The target is a competence protein from Sporosarcina.

Target sequence: MLHTNNFVLDYDTISFLPRYDESGCLRAIVRDVNGSFDVDLAPTLLMDYNLRYYGSSLRGATDGANMILGNGHMPPVIVNEKLGIYWIPSKSPYNGDCMWFALHHIKDYFDIGGNRTKIIFSDGSTQIIDISRSAFDLRVQKAYKLKGKIEYRTIGTPMRV

Starting minibinder sequence: SKERRERILRRIDEQIKKLEAALKKAEERLANGEGDRERTERIIRALKLAIELLRIARENLTEDDQGVVVNVSMSEGGEPPIVITVIIDKQ

All structures here were computed, as was every judgment of whether a swap strengthened, weakened or preserved binding; nothing was measured.

## Round 1

According to the structural model, L49V+E52S+Q66D+P81A sharply decreased binding relative to the starting design, our initial template. No reliable pose emerged. In the binder's second helix, Leu49 had only grazed the target, but Glu52 had formed a salt bridge with target Arg116, which serine cannot do. Binder loop residues Gln66 and Pro81 had rested against the target's Asp123 and Asp97, respectively. Aspartate at 66 might repel Asp123, though no single swap could be blamed.

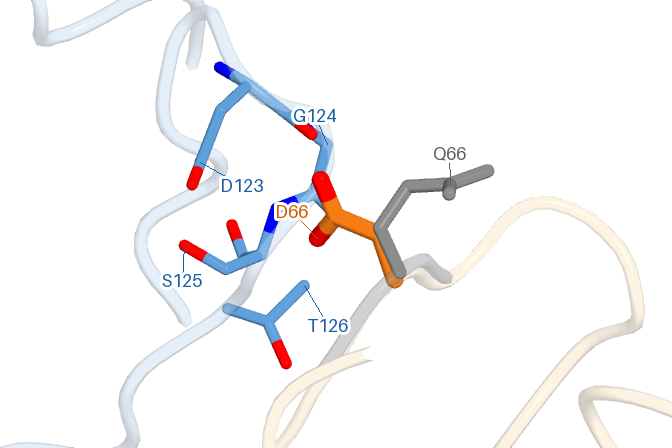
Q66D laid onto the earlier pose near target Asp123 and Gly124, with the old side chain gray, the new one orange and target residues blue. Dashes in these pictures mark polar contacts in a single prediction; the text follows the consensus of the predictions, so the two can differ.

## Round 2

The predicted effect of E52H+V69F+S73E+I87Q on binding was severely detrimental, and the binder could not be placed with confidence. On its strands, Val69 had lain against target Arg31 and Gln127, and Ile87 against Leu17, Ile29 and Arg31, so added bulk or polarity may have fitted poorly. Ser73 had hydrogen-bonded to target Asp97, an awkward partner for glutamate, and histidine was a doubtful substitute in the Glu52 salt bridge.

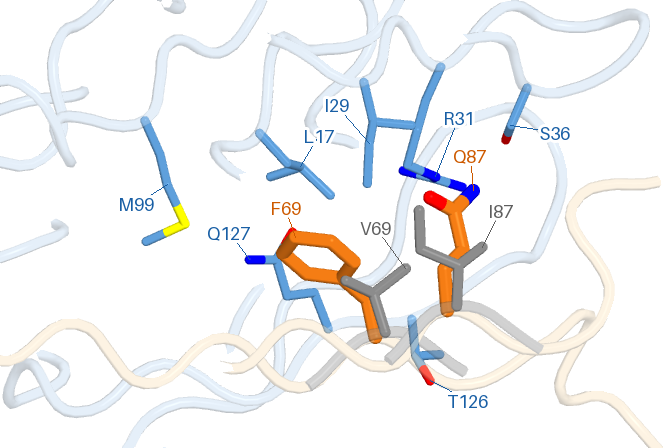
V69F and I87Q laid onto the earlier pose, near target Leu17, Ile29, Arg31 and Gln127.

## Round 3

With E52D+T85N, the modelled hold on the target was far looser, with no dependable pose. Aspartate kept the charge at 52 but shortened its reach toward target Arg116. Thr85, on the binder's second strand, had hydrogen-bonded to the backbone of target Pro18 while touching Leu17, Arg19 and Ile29. Asparagine can still hydrogen-bond but lacks threonine's methyl group.

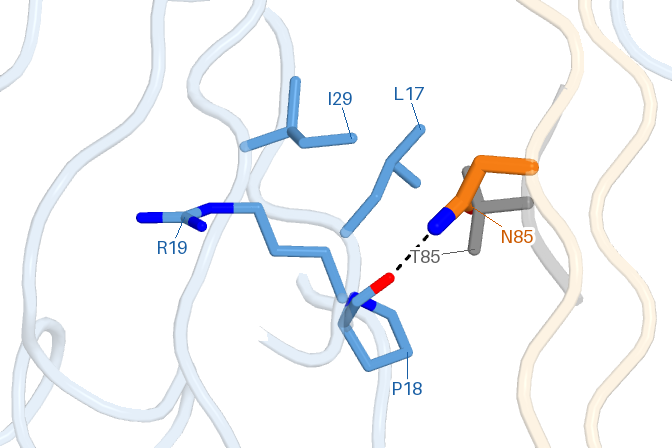
T85N beside target Leu17, Pro18, Arg19 and Ile29.

## Round 4

In the D65N+D89Y variant, predicted binding was much weaker than in the template. Binder loop residue 65 traded its salt bridge with target Lys118 for a hydrogen bond to Thr126. Tyr89, replacing a peripheral aspartate, hydrogen-bonded to target Arg31 and the Gly35 backbone. However, binder Val69 lost its backbone bond to target Ile128, and Ser73 and Thr85 lost some packing. The new bonds apparently did not repay those losses.

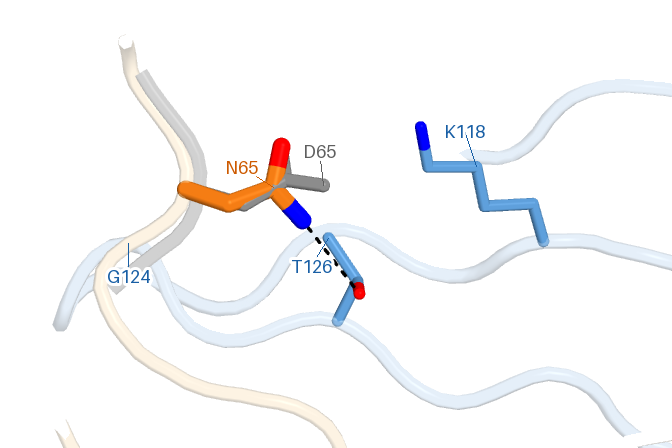
D65N with target Lys118, Gly124 and Thr126.

## Round 5

Q66D+T85A was evaluated computationally, and the call was strongly unfavorable. No convincing complex formed. Alanine removed the hydroxyl with which binder Thr85 had bonded to target Pro18, along with some packing surface, while Asp66 again brought negative charge toward target Asp123. Either could have contributed.

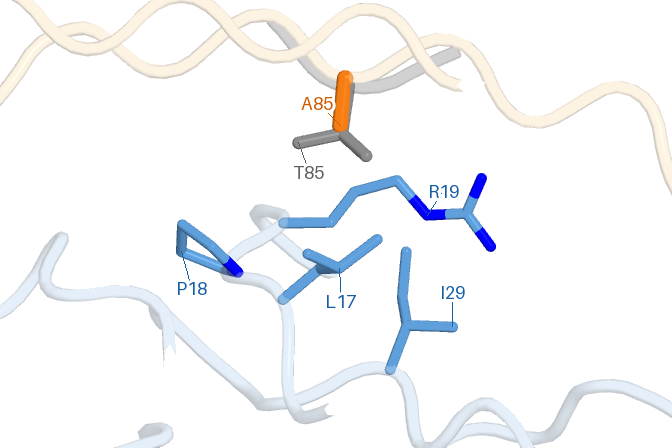
T85A laid onto the earlier pose, beside target Leu17, Pro18, Arg19 and Ile29.

## Round 6

As a variant of the template, G67S+I87R was predicted to be a far weaker binder, and its placement was uncertain. Binder Gly67 had bonded through its backbone to target Thr126, in a loop geometry that may need glycine's flexibility. Arginine at 87 put a positive charge where isoleucine had met the target's hydrophobic Leu17 and Ile29, next to the like-charged Arg31.

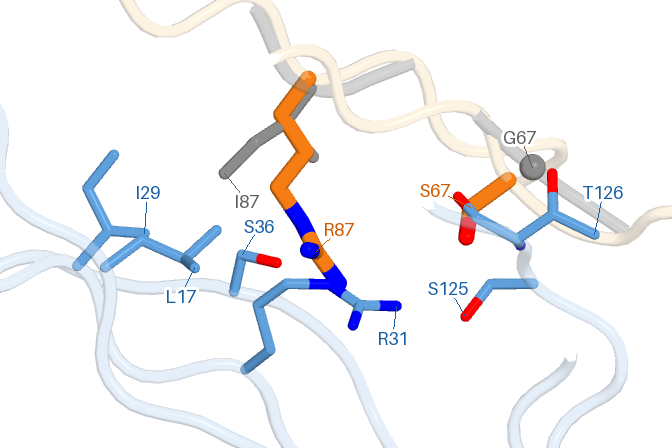
I87R and G67S laid onto the earlier pose, near target Leu17, Ile29, Arg31 and Thr126.

## Round 7

The model indicated that P80W+T85I decreased binding. Binder loop position 80 only brushed target Tyr20, even as tryptophan. Ile85 still touched target Leu17 and Ile29 but lost the Pro18 hydrogen bond and the Arg19 contact, and binder Ile87 came away from Leu17. Extra hydrophobicity seemingly did not make up for the missing hydroxyl.

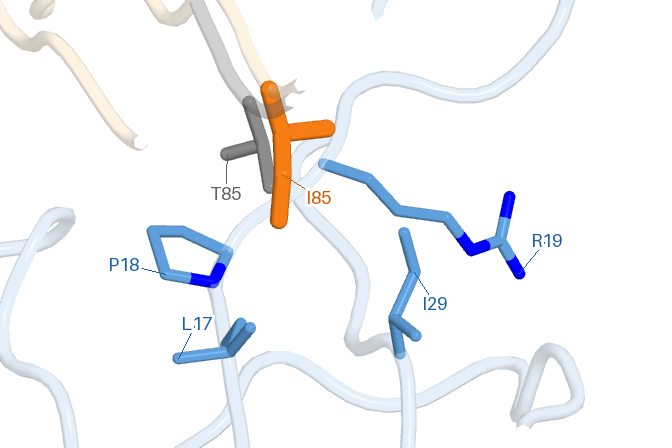
T85I among target Leu17, Pro18, Arg19 and Ile29.

## Round 8

The computed effect of Q66H+T85N was heavily detrimental, leaving no trustworthy pose. Binder Gln66 had nestled against target Asp123 and Gly124, pairing backbones with the latter, and a rigid ring might have disturbed that fit. Asn85 again came with a partner swap, so its own cost remained unknown.

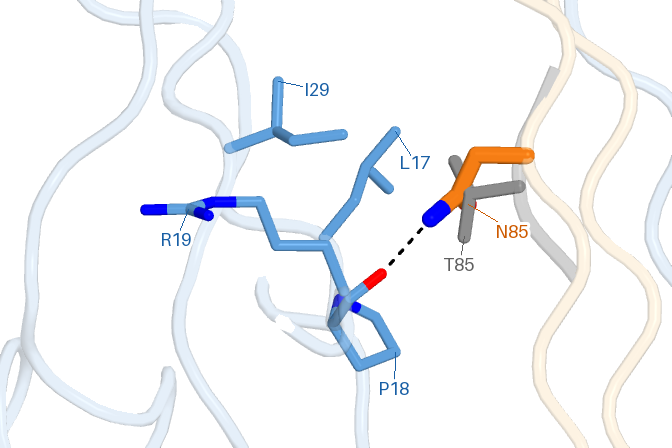
T85N next to target Leu17, Pro18, Arg19 and Ile29.

## Round 9

V69K+N71A+T85G+D89E made the predicted hold much looser, and the binder found no well-defined position. Lysine brought positive charge to a site beside target Arg31. Alanine trimmed binder Asn71, which had touched target Met99, and glycine, a poor strand former, removed the Thr85 side chain. The swap at 89 was peripheral, but the other three together probably undermined the binder's strands.

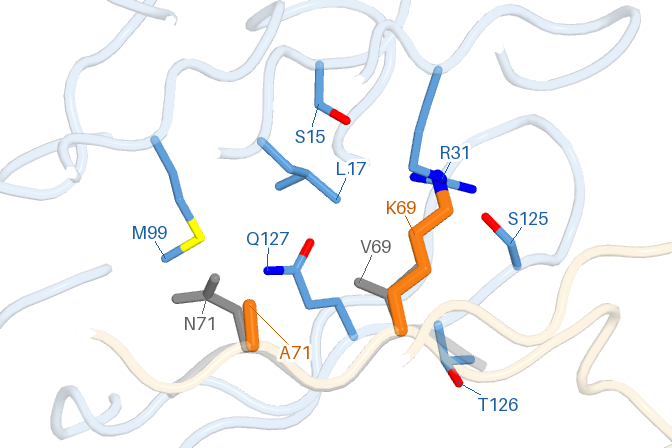
V69K and N71A laid onto the earlier pose, near target Arg31, Met99 and Gln127.

## Round 10

For I56V+D89E, the computed association was far weaker than the template's, without a credible pose. Binder Ile56, in the second helix, had leaned on target Ile128, whereas Asp89 had scarcely reached Ser36. Both swaps were conservative, and these contacts did not explain so large a drop.

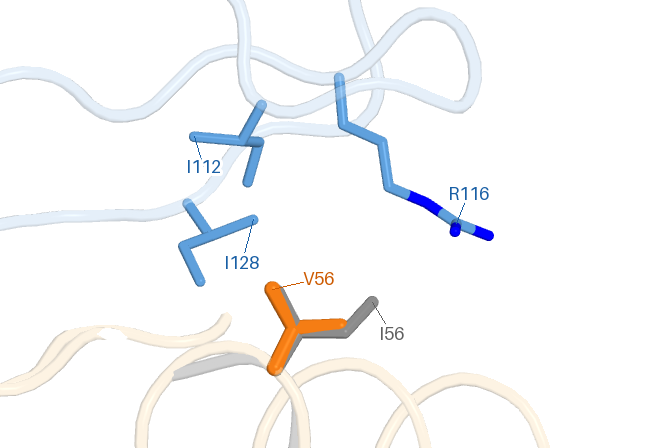
I56V laid onto the earlier pose, near target Ile112, Arg116 and Ile128.

## Round 11

When N60H+S75R was modelled, the call was favorable, and it became the template. At the end of the binder's second helix, His60 kept the backbone hydrogen bond to target Lys118 and added contact with Ile112. Loop residue Ser75 had hardly reached target Asp97, but the longer, positive arginine formed a salt bridge with it and lay against Asn95. Either gain could have outweighed binder Thr85's lost contact with Arg19.

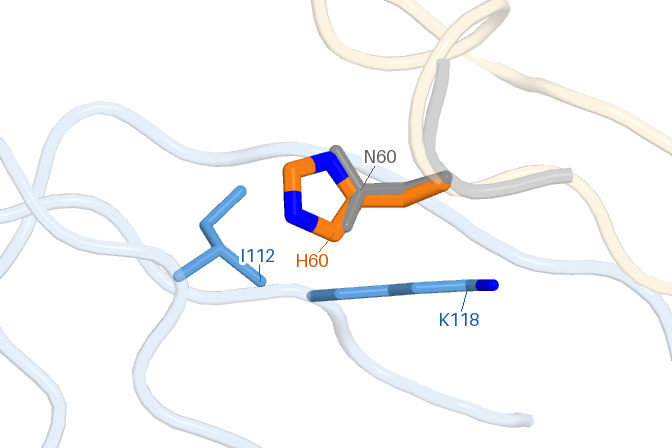
N60H beside target Ile112 and Lys118.

## Round 12

V69F+R75Y was expected to bind much more weakly than this new template. Tyr75 stayed against target Asn95 but gave up the Asp97 salt bridge. Phe69 preserved its backbone bonds to target Thr126 and Ile128 and also reached Ser125. However, binder Ile87 lost Leu17 and Arg31, perhaps crowded by the ring, and binder Ile56 lost its contact with Arg116.

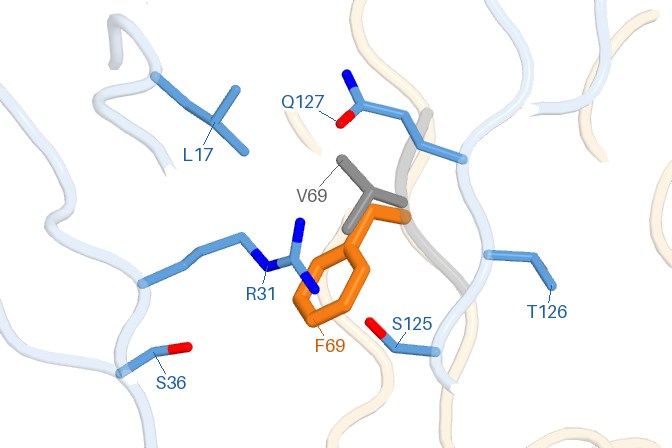
V69F among target Leu17, Arg31, Ser125, Thr126 and Gln127.

## Round 13

By the model's account, I56D+S73E greatly decreased binding. The binder shifted, with Asp56 leaving target Arg116 to pair with Arg59, and Glu73 leaving Asp97 to pair with Arg27. Binder Thr85 lost Ile29 and Ile87 lost Arg31. Repulsion between Glu73 and Asp97 may have encouraged the move, and the new salt bridges belonged to a poorer predicted arrangement.

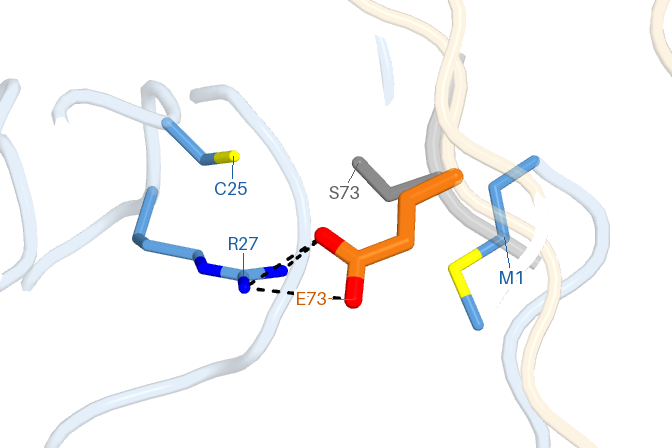
S73E near target Met1, Cys25 and Arg27, with the old binder laid onto the new pose.

## Round 14

The effect of L53M+D64I+Q66E+S73M on predicted binding was very detrimental. In the helix, binder Met53 kept target Arg116 and added Ile128, while on the strand Met73 kept Asp97 and added Pro18. In the loop, position 64 remained marginal and Glu66 retained its backbone bond to target Gly124. The only contact lost, between binder Thr85 and target Leu17, hardly accounted for the result.

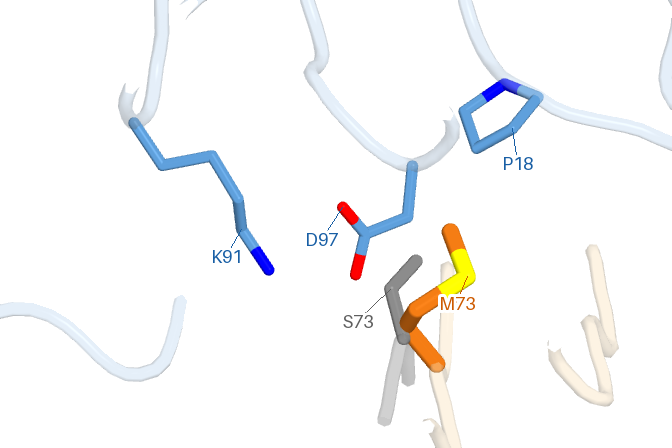
S73M with target Pro18, Lys91 and Asp97.

## Round 15

K17A+I56A+L61V+D89P tightened the modelled hold, and this variant became the template. Binder positions 17, in the first helix, and 89 had no persistent target contact before or after, and loop position 61 merely skimmed Lys118. Ala56 gave up target Arg116, and binder Ile87 lost Arg31. The gains came elsewhere: binder Ala57 met target Ile128, Ser73 hydrogen-bonded to Lys91, and Lys90 bonded to the Val33 backbone. A smaller residue at 56 may have let the helix settle differently, but no variant isolated that effect.

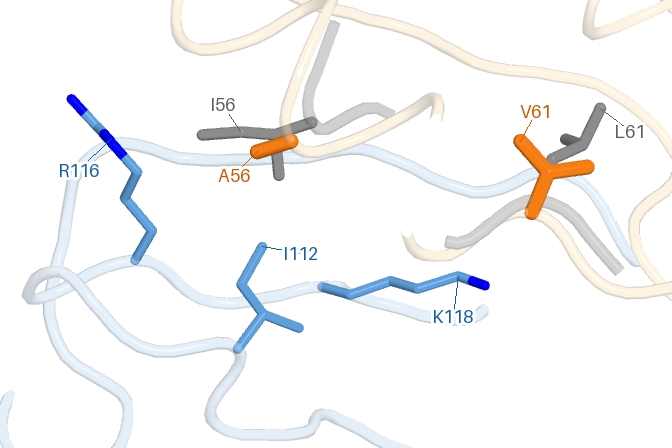
I56A and L61V near target Ile112, Arg116 and Lys118.

## Round 16

In V69N+P81I, the predicted grip was much weaker than the template's. Asn69 kept the backbone pairing and added hydrogen bonds with target Thr126 and Gln127, but lost valine's contact with Arg31. Ile81 preserved proline's contacts with Tyr20 and Asp97. Although binder Val70 gained Ile128, Thr85 lost Leu17 and Lys90 lost a salt bridge to target Asp123. Polar bonds may have been a poor exchange for valine's snug fit.

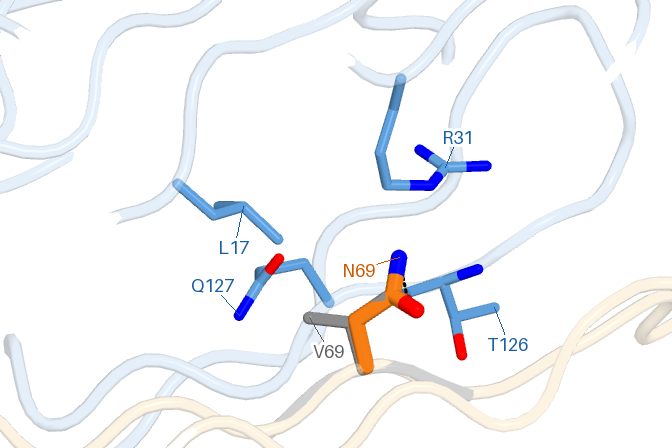
V69N among target Leu17, Arg31, Thr126 and Gln127.

## Round 17

The computed call on V83I+T85N was roughly neutral, and the template stayed. On the binder's second strand, Ile83 added target Arg19 to its contacts with Pro18 and Tyr20, and nearby Pro81 settled against Tyr20. Asn85 kept the Pro18 hydrogen bond and the Ile29 contact. Both it and binder Ile87 lost Leu17, and Ser73 lost its bond to Lys91. Asparagine was therefore tolerable here, so its earlier failures may have reflected the partner swaps or the older template.

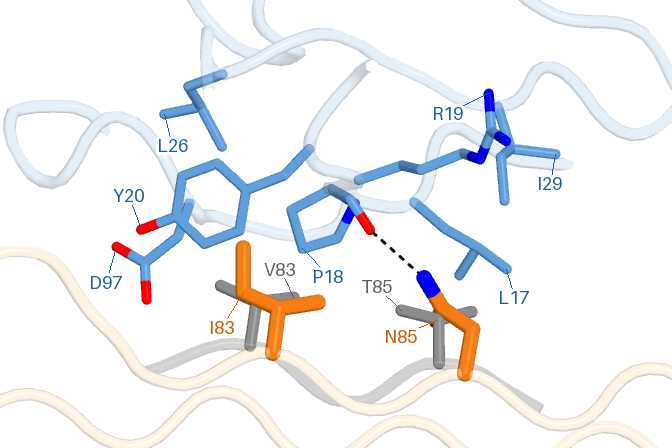
V83I and T85N beside target Leu17, Pro18, Arg19, Tyr20 and Ile29.

## Round 18

Relative to the template, L53Y+H60Y was a far weaker binder in the prediction. Binder Leu53 had fitted against target Arg116, Ile128 and Asp130; tyrosine kept Arg116 and hydrogen-bonded to Asp130 but lost Ile128. Tyr60 retained histidine's contacts and added a bond to the target's Ile112 backbone. Despite new packing by binder Pro81 and Val83, the Glu52 salt bridge disappeared, as did Ser73's bond to Lys91 and Ile87's contact with Leu17. The larger rings may have unseated the helix.

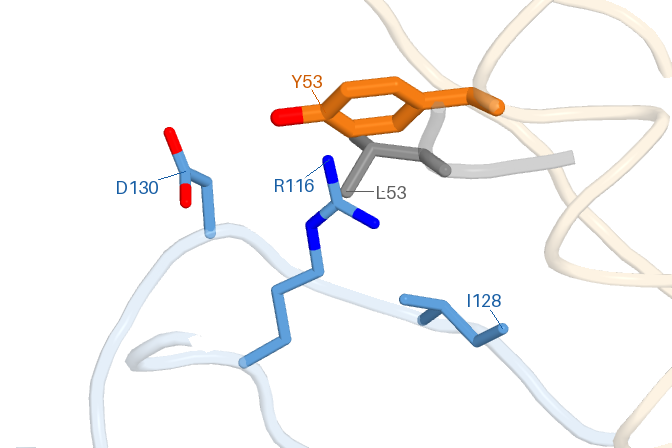
L53Y with target Arg116, Ile128 and Asp130.

## What the predictions favor

The best design came from round 15 and carried K17A+I56A+N60H+L61V+S75R+D89P, with better predicted binding than the start and a confidently modelled interface.

Final sequence: SKERRERILRRIDEQIAKLEAALKKAEERLANGEGDRERTERIIRALKLAIELLRAAREHVTEDDQGVVVNVSMREGGEPPIVITVIIPKQ

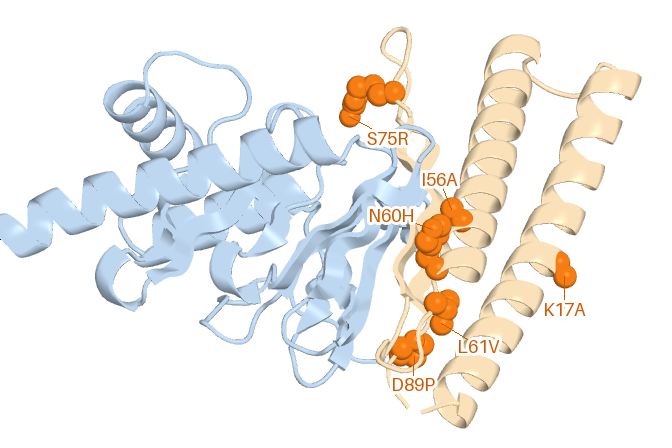
The final complex, with the target pale blue, the binder pale orange and side chains that differ from the start as orange spheres.

The predictions favor a binder whose Gln66, Gly67 and Val69 pair backbones with target Gly124, Thr126 and Ile128. They favor compact hydrophobic side chains on the strands: valine at 69, valine or isoleucine at 83 against target Pro18 and Tyr20, and isoleucine at 87 against Leu17 and Ile29. Position 85 seems to need a small side chain that can hydrogen-bond to the Pro18 backbone, with threonine the safer choice. On the helix, Leu53 and Ala57 cover target Ile128, His60 meets Ile112, and alanine suffices at 56.

Around this core, the favored charges are complementary: binder Glu52 and Asp65 face target Arg116 and Lys118, while Arg75 and Lys90 face Asp97 and Asp123. A small, polar Ser73 fits between target Lys91 and Asp97.

The models argue against acids at 66 or 73, positive or polar replacements at 69 and 87, large rings at 53 or 69, and new hydrogen bonds bought at the cost of existing packing or salt bridges. Because swaps always came in groups, each of these preferences remains an inference.